# Swapping residues in a minibinder against a Cellulophaga TonB family protein

The target, a TonB family protein from Cellulophaga (possibly one domain of it): MLYNHTMKKIYVLALLFLAFQNVATAQQETIIEEIEIREVEDVEEMTEIPFSVLDIAPLFPGCENDSSEDKKDCFQQKIFDHISANFIYPEEAKKNNIQGRVFSRFIIDGTGKITNITVRGPHELLENEAKRITALIPNMLEPGQHGGEIVRTLYSIPLTFKL

The starting minibinder, 92 residues long: MIEIDKGKYNKGDKRFTRRDFNELEARAVNMIMEVYDELSEEQQEEVFKKQEEFYEKIDKAKKEPDPDPELYKLFEEFEEQKKEFEELVKRN

Computed backbone of the complex, before any changes:
């Protein structure tokens, strides 16, 4: 009734209203799912905070004994060590002199799990390797925190492929 | 051969560590990726071209006897590039 509004041709408002109308119709289904989601995922629905501005970095395995400030440094060192240890220049890319920078971004969720890996680069061969290396990053022992609360952490890595 | 930026540079009254440099670079990467998918294919190629030119300037600056002033200046230029990319998105 209130959820089934007339949808017509106002394009920008229609997009918002279509989403709102669909969400309003799905709200009765979504209310049931939101209740379940809120009980399970309330911590994960908090803000996504870039790593650079976190109060407390996610705990990378091997960084357990560092101070809060040293944990950021330890995290970044572990990332560099991980990339160095797992990097393989794709043979086809090497043969064809395919080079460039690939940007990798991922989220560390409220449980410390690596999720939402996104890569962007100049060539698929380089993107595939960057995604492979990023997917091998171990889950964190503890999630990031900001303002005294567990948050989702956004982390970005440039990977340079140069021959 | 892997190339991870590991340089240090000064930011006026305090020396930048590798951590500080990587945090600034990560901010730049994140900003590009936030707008990338909203760009046209031609605009996406322009972004990669400008990024390649930017990183070549960084690589060159790291070879200077005192790289920190140039690296700091290049990061200020990167903030200007961010504004250009955001304007590209608004035009689409």

The site centred on target strands presenting hydrophobic Phe103, Leu154 and Pro158 alongside positively charged Arg101, Arg105 and Arg120. The binder laid its first two helices across this surface, with the first also reaching the target's Ser52 and Asp73.

All structures and outcomes here were computed, and only experiments could confirm them. Each design was made from, and compared with, the best one so far, called the template.

## 1. D37Y

D37Y ranked worse than the starting design. Asp37, on the binder's first helix, had formed a salt bridge with the target's Arg120. With tyrosine there, the binder could not be placed reliably, so the new contacts were unknown. Loss of the charge pair was a plausible cause, and Asp37 stayed.

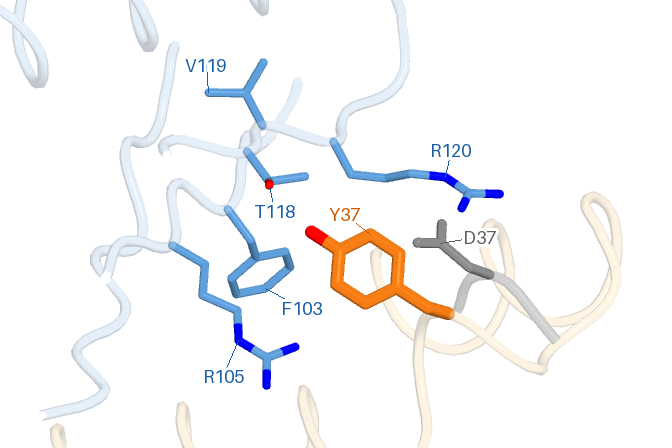
D37Y beside target Phe103, Arg105, Thr118 and Arg120, with the old side chain gray, the new one orange and target residues blue. In every panel, a dashed line is a polar contact in that particular model; the text follows the consensus of the predictions, so the two can differ.

## 2. N30D

N30D scored above the template and replaced it. On the first helix, Asn30 had rested against the target's Leu154, whereas Asp30 hydrogen-bonded to the target's Ser156. Aspartate is about the size of asparagine but negatively charged, which probably suited a hydroxyl partner on an arginine-rich surface.

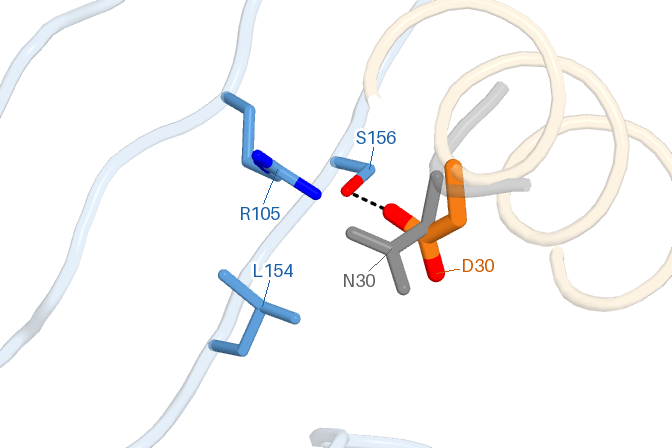
N30D with target Arg105, Leu154 and Ser156.

## 3. R19L

With R19L, the design ranked better and became the template. Arg19, on the first helix, had made salt bridges to the target's Glu69 and Asp73 and a hydrogen bond to the Glu69 backbone. Leu19 found no lasting partner. The contacts did not explain the gain, but these salt bridges were evidently dispensable at this position.

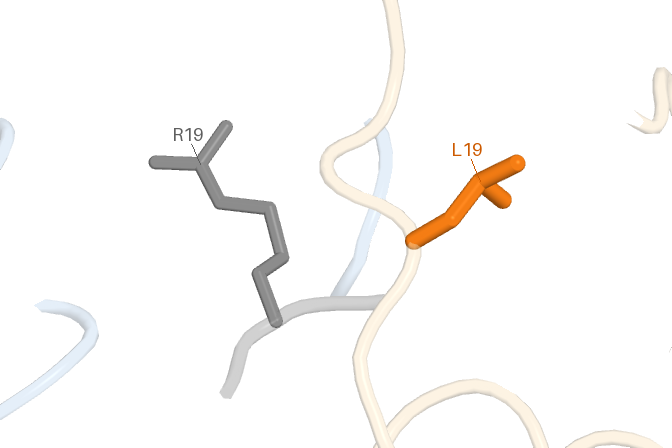
R19L, with the old binder laid onto the new pose and no target residue near enough to draw.

## 4. D37S

D37S scored far below the template. Serine is too short and too neutral to reproduce the salt bridge from binder Asp37 to target Arg120, and no dependable arrangement of the complex emerged. Both a large and a small uncharged replacement had now lost, suggesting that the acid itself mattered.

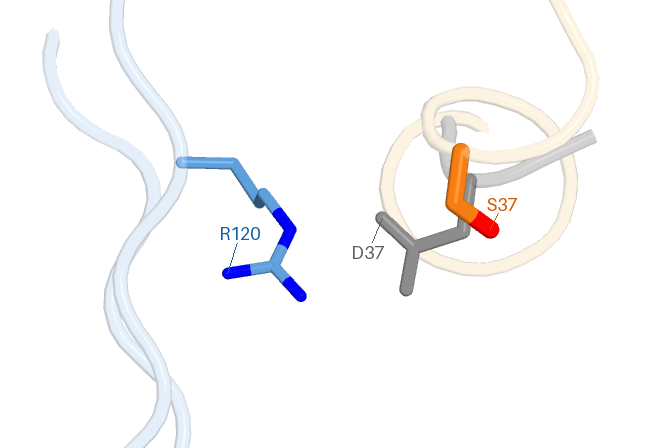
D37S laid onto the earlier design's pose, beside target Arg120.

## 5. Y36L/E52K

The double swap Y36L/E52K ranked far worse and was dropped. First-helix Tyr36 had lain against the target's Arg120, and second-helix Glu52 had formed a salt bridge with the target's Arg101. The variant's placement was uncertain. Removing an aromatic face from one arginine or bringing a positive charge toward the other could each have hurt.

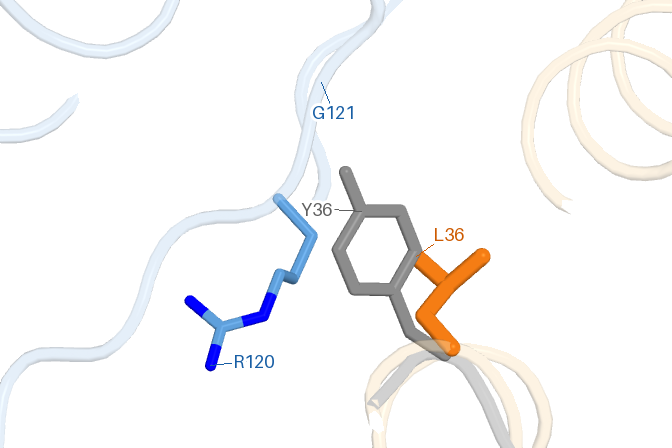
Y36L laid onto the earlier design's pose, with target Arg120 and Gly121.

## 6. M33I/F48Y/Y55Q

M33I/F48Y/Y55Q scored above the template, and all three swaps were carried forward. On the first helix, Met33 had spread across the target's Phe103 to Arg105 and Thr118 to Arg120, while the shorter, branched Ile33 touched only Ser104, Arg105 and Thr118.

On the second helix, Tyr48 kept the old ring's contacts with target Phe103, Gly121 and Pro122 and left Arg120. It also hydrogen-bonded to the target's Arg101 backbone, something a phenylalanine side chain cannot do. Gln55 stayed against target Arg101 and Pro158 but gave up Phe103. The binder shifted, bringing its Val29 against target Ser104 and its Glu56 into a salt bridge with Arg101. The new polar contacts may have helped, though no single swap could be credited.

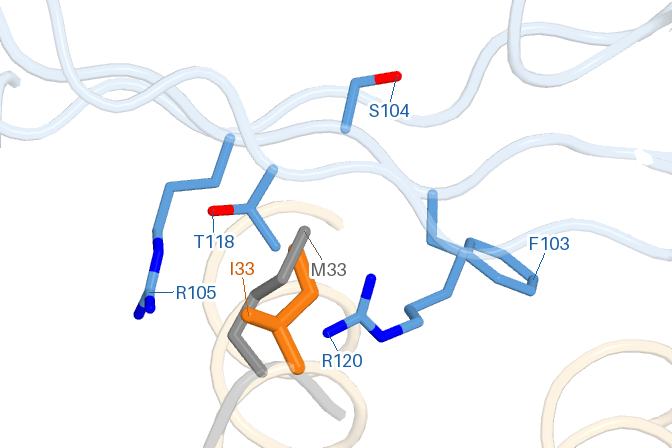
M33I, with the old binder laid onto the new pose, among target Phe103, Ser104, Arg105, Thr118 and Arg120.

## 7. D30Q/I33F

D30Q/I33F ranked far worse, leaving the template unchanged. Binder Asp30 had by now acquired a salt bridge to target Arg105. Neutral Gln30 lost it, although it kept the Ser156 hydrogen bond and touched Leu154. Bulky Phe33 reached further than isoleucine, adding target Phe103, Val119 and Arg120, but the binder moved and its Glu34 also lost a salt bridge to Arg105. Broader packing apparently could not make up for those charge pairs.

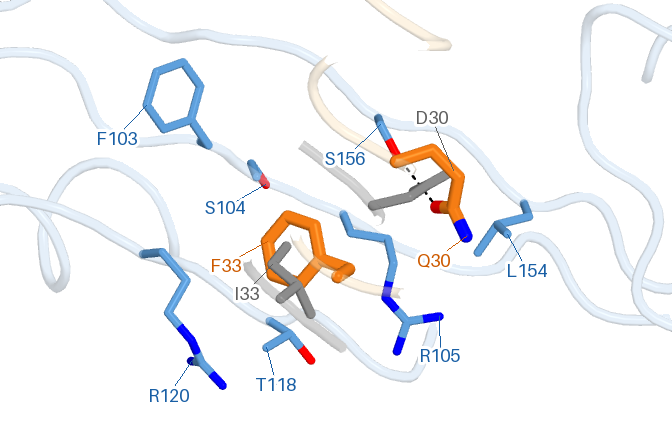
I33F and D30Q with target Phe103, Arg105, Thr118, Arg120, Leu154 and Ser156.

## 8. E23L

E23L scored below the template and was not kept. Glu23, on the first helix, had hydrogen-bonded to the target's Ser52, while leucine settled against the target's Pro50 and Val53. In the shifted pose, binder Arg18 and Leu19 gained contacts, but Val29 left target Ser104 and Pro158, and Ile32 left Phe103. Gains at the edge may have cost packing in the centre.

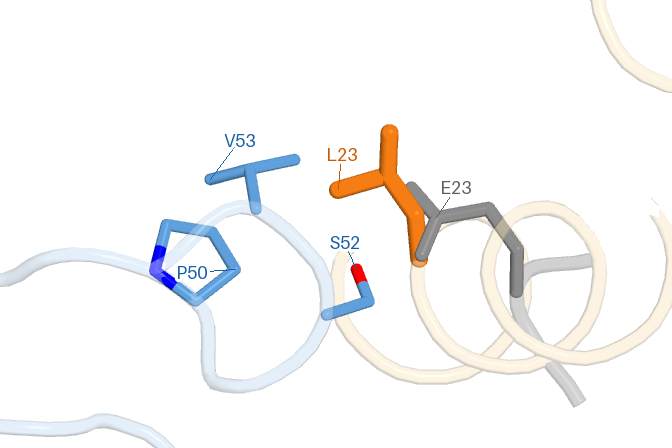
E23L near target Pro50, Ser52 and Val53.

## 9. D59W

The D59W design ranked worse, so Asp59 remained. This second-helix acid had paired with the target's Arg101, which tryptophan only grazed. The binder also moved, its Val29 and Ile33 losing touch with target Ser104. A large ring seemed a poor substitute for a complementary charge.

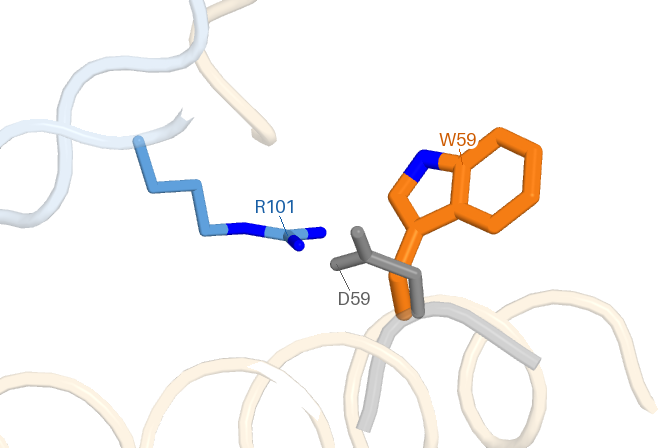
D59W beside target Arg101.

## 10. N22Q/I32L/E38K/Q81M

N22Q/I32L/E38K/Q81M ranked better and became the template. On the first helix, Asn22 had scarcely reached the target's Gln76. Glutamine, one methylene longer, hydrogen-bonded to it and leaned on Ser52. Leu32 retained isoleucine's contact with target Phe103 and added Arg120. Binder positions 38 and 81, on the first and third helices, had no consistent target partner before or after.

The pose changed too, with binder Glu23 now bonding to target Ser52 through its backbone and Glu25 leaving target Pro158. The added reach at 22 and 32 was a reasonable explanation, but neither swap was tested alone.

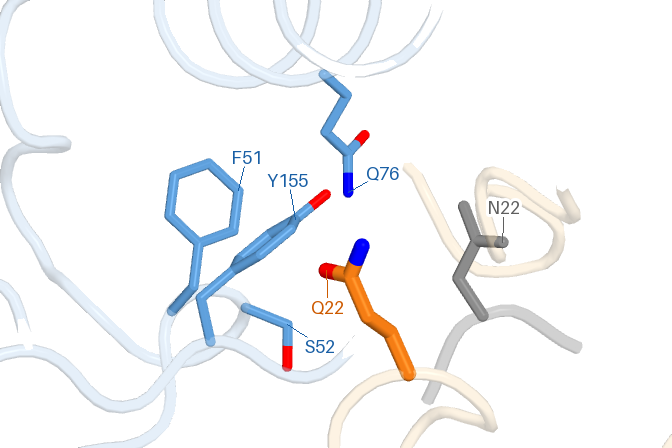
N22Q with target Phe51, Ser52, Gln76 and Tyr155.

## 11. Y48L

Y48L scored below the template, which kept its tyrosine. Leucine touched the target's Arg120 and Gly121 but lost Phe103, Pro122 and the hydrogen bond to the Arg101 backbone. Further away, a few packing contacts appeared while hydrogen bonds from binder Gln22 and Glu23 disappeared. Tyrosine's ring, its hydroxyl or both probably mattered.

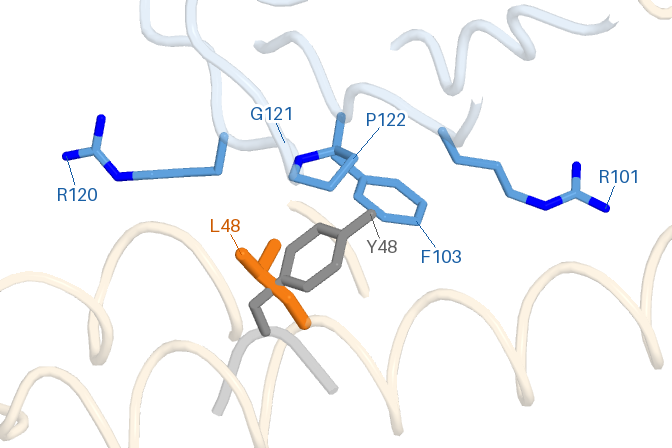
Y48L among target Arg101, Phe103, Arg120, Gly121 and Pro122.

## 12. F21I

F21I ranked about level with the template and was not adopted. Neither side chain at this first-helix position engaged the target steadily, consistent with the neutral result. Contacts changed elsewhere, including binder Glu25 regaining target Pro158, to little net effect.

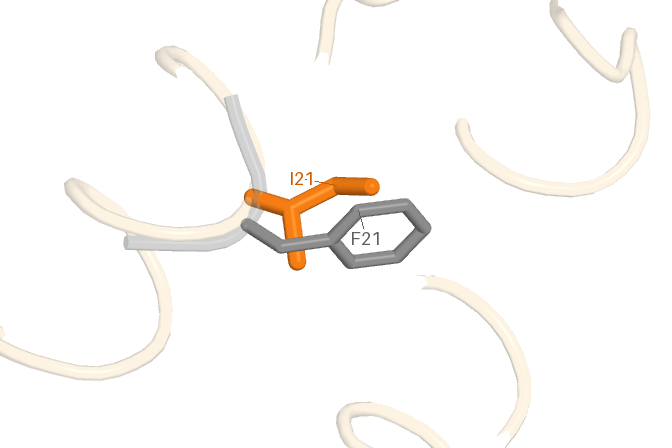
F21I, with no target residue close enough to draw.

## 13. L32I/I33M/K38E/Y48F

L32I/I33M/K38E/Y48F scored far below the template and was discarded. In the template, Leu32 had touched target Phe103 and Arg120, Ile33 had met Arg105 and Thr118, and Tyr48 had bonded to the Arg101 backbone, while Lys38 had no regular partner. The variant gave no trustworthy pose to compare. Every swap restored a starting residue, so their effects probably depended on the other changes accumulated around them.

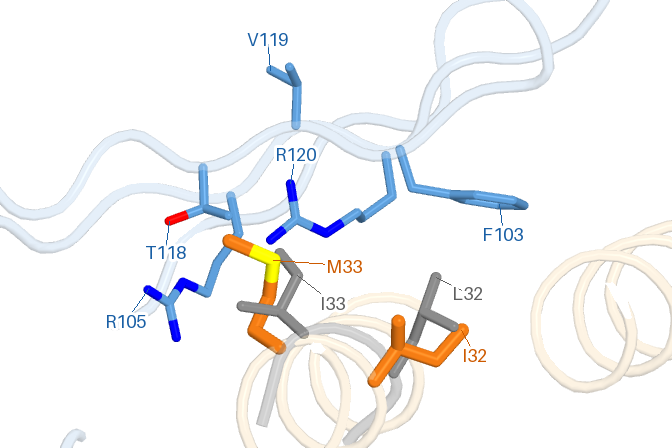
I33M and L32I laid onto the earlier design's pose, with target Phe103, Arg105, Thr118, Val119 and Arg120.

## 14. R18M/F21I

R18M/F21I ranked better, and both swaps entered the template. Neither first-helix position held a persistent target contact before or after. Binder Glu25 gained target Pro158, while Ile2 lost target Phe161 and Leu32 lost Arg120, all of which had also happened with F21I alone. Since that swap had been neutral, the gain pointed to R18M or the combination, for reasons the contacts did not reveal.

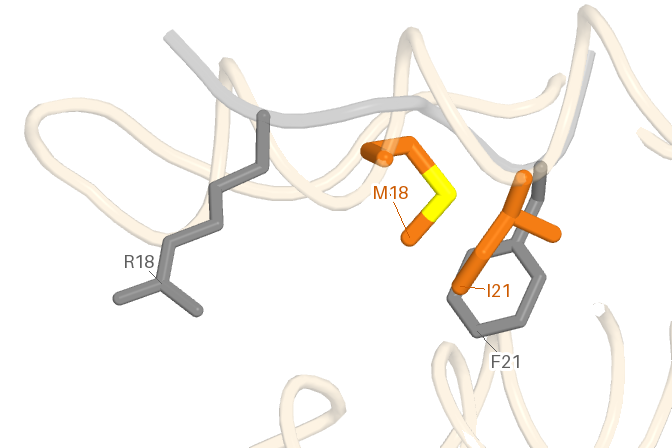
R18M and F21I, with the old binder laid onto the new pose and no target residue within drawing range.

## 15. Q22F/I33F/D37E/Q55Y

Q22F/I33F/D37E/Q55Y scored far below the template and was rejected. Phe22 pressed against target Gln76, which Gln22 had by then only brushed. Phe33 added target Phe103, and Tyr55 kept glutamine's partners. Glu37, despite retaining the negative charge, lost the salt bridge to target Arg120. The binder shifted, and the backbones of its Leu19 and Glu23 lost hydrogen bonds to target Ser52. Extra bulk or the longer acid may have upset the fit, but their effects could not be separated.

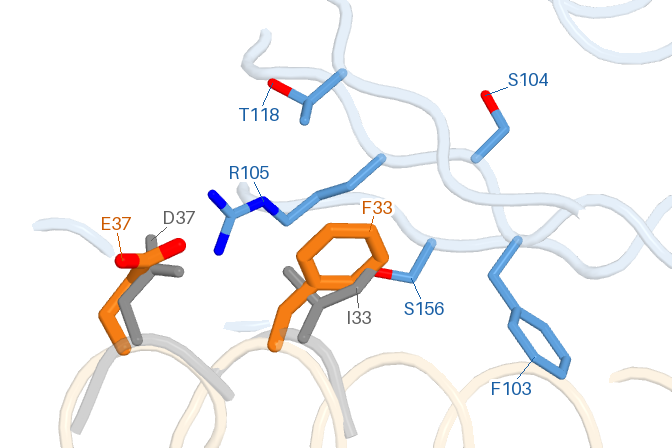
I33F and D37E, with the old binder laid onto the new pose, near target Phe103, Ser104, Arg105, Thr118 and Ser156.

## The final design and what the target favored

Design 14 was the best overall and ranked far better than the start: MIEIDKGKYNKGDKRFTMLDIQELEARAVDMLIEVYDKLSEEQQEEVYKKQEEFQEKIDKAKKEPDPDPELYKLFEEFEEMKKEFEELVKRN

It carried R18M/R19L/F21I/N22Q/N30D/I32L/M33I/E38K/F48Y/Y55Q/Q81M, and its interface was predicted with confidence.

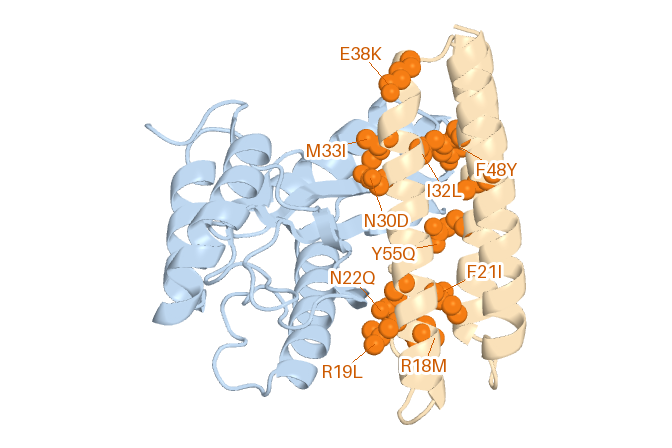
The final complex, with the target pale blue, the binder pale orange and side chains that differ from the start as orange spheres.

The predictions favored binder acids facing the target's arginines: Asp37 at Arg120, Asp30 and Glu34 at Arg105, and Glu52, Glu56 and Asp59 at Arg101. Single swaps supported the aspartates at 30, 37 and 59 most directly.

Between these charges, the preferred design placed aliphatic Val29 and Leu32 on target Phe103, and Ile33 on Arg105 and Thr118. Binder Tyr48 supplied both a ring and a hydrogen bond, while Gln55 lay against target Arg101, Phe103 and Pro158. At the edge, binder Glu23 was favored over leucine near target Ser52, and binder Arg15 paired with Glu69 and Asp73.

The predictions argued against removing the aspartates, putting leucine at 48, or combining Y36L with a charge reversal at 52. Phenylalanine at 33 also deserved caution: although never tested alone, it touched more of the target in designs that ranked far worse.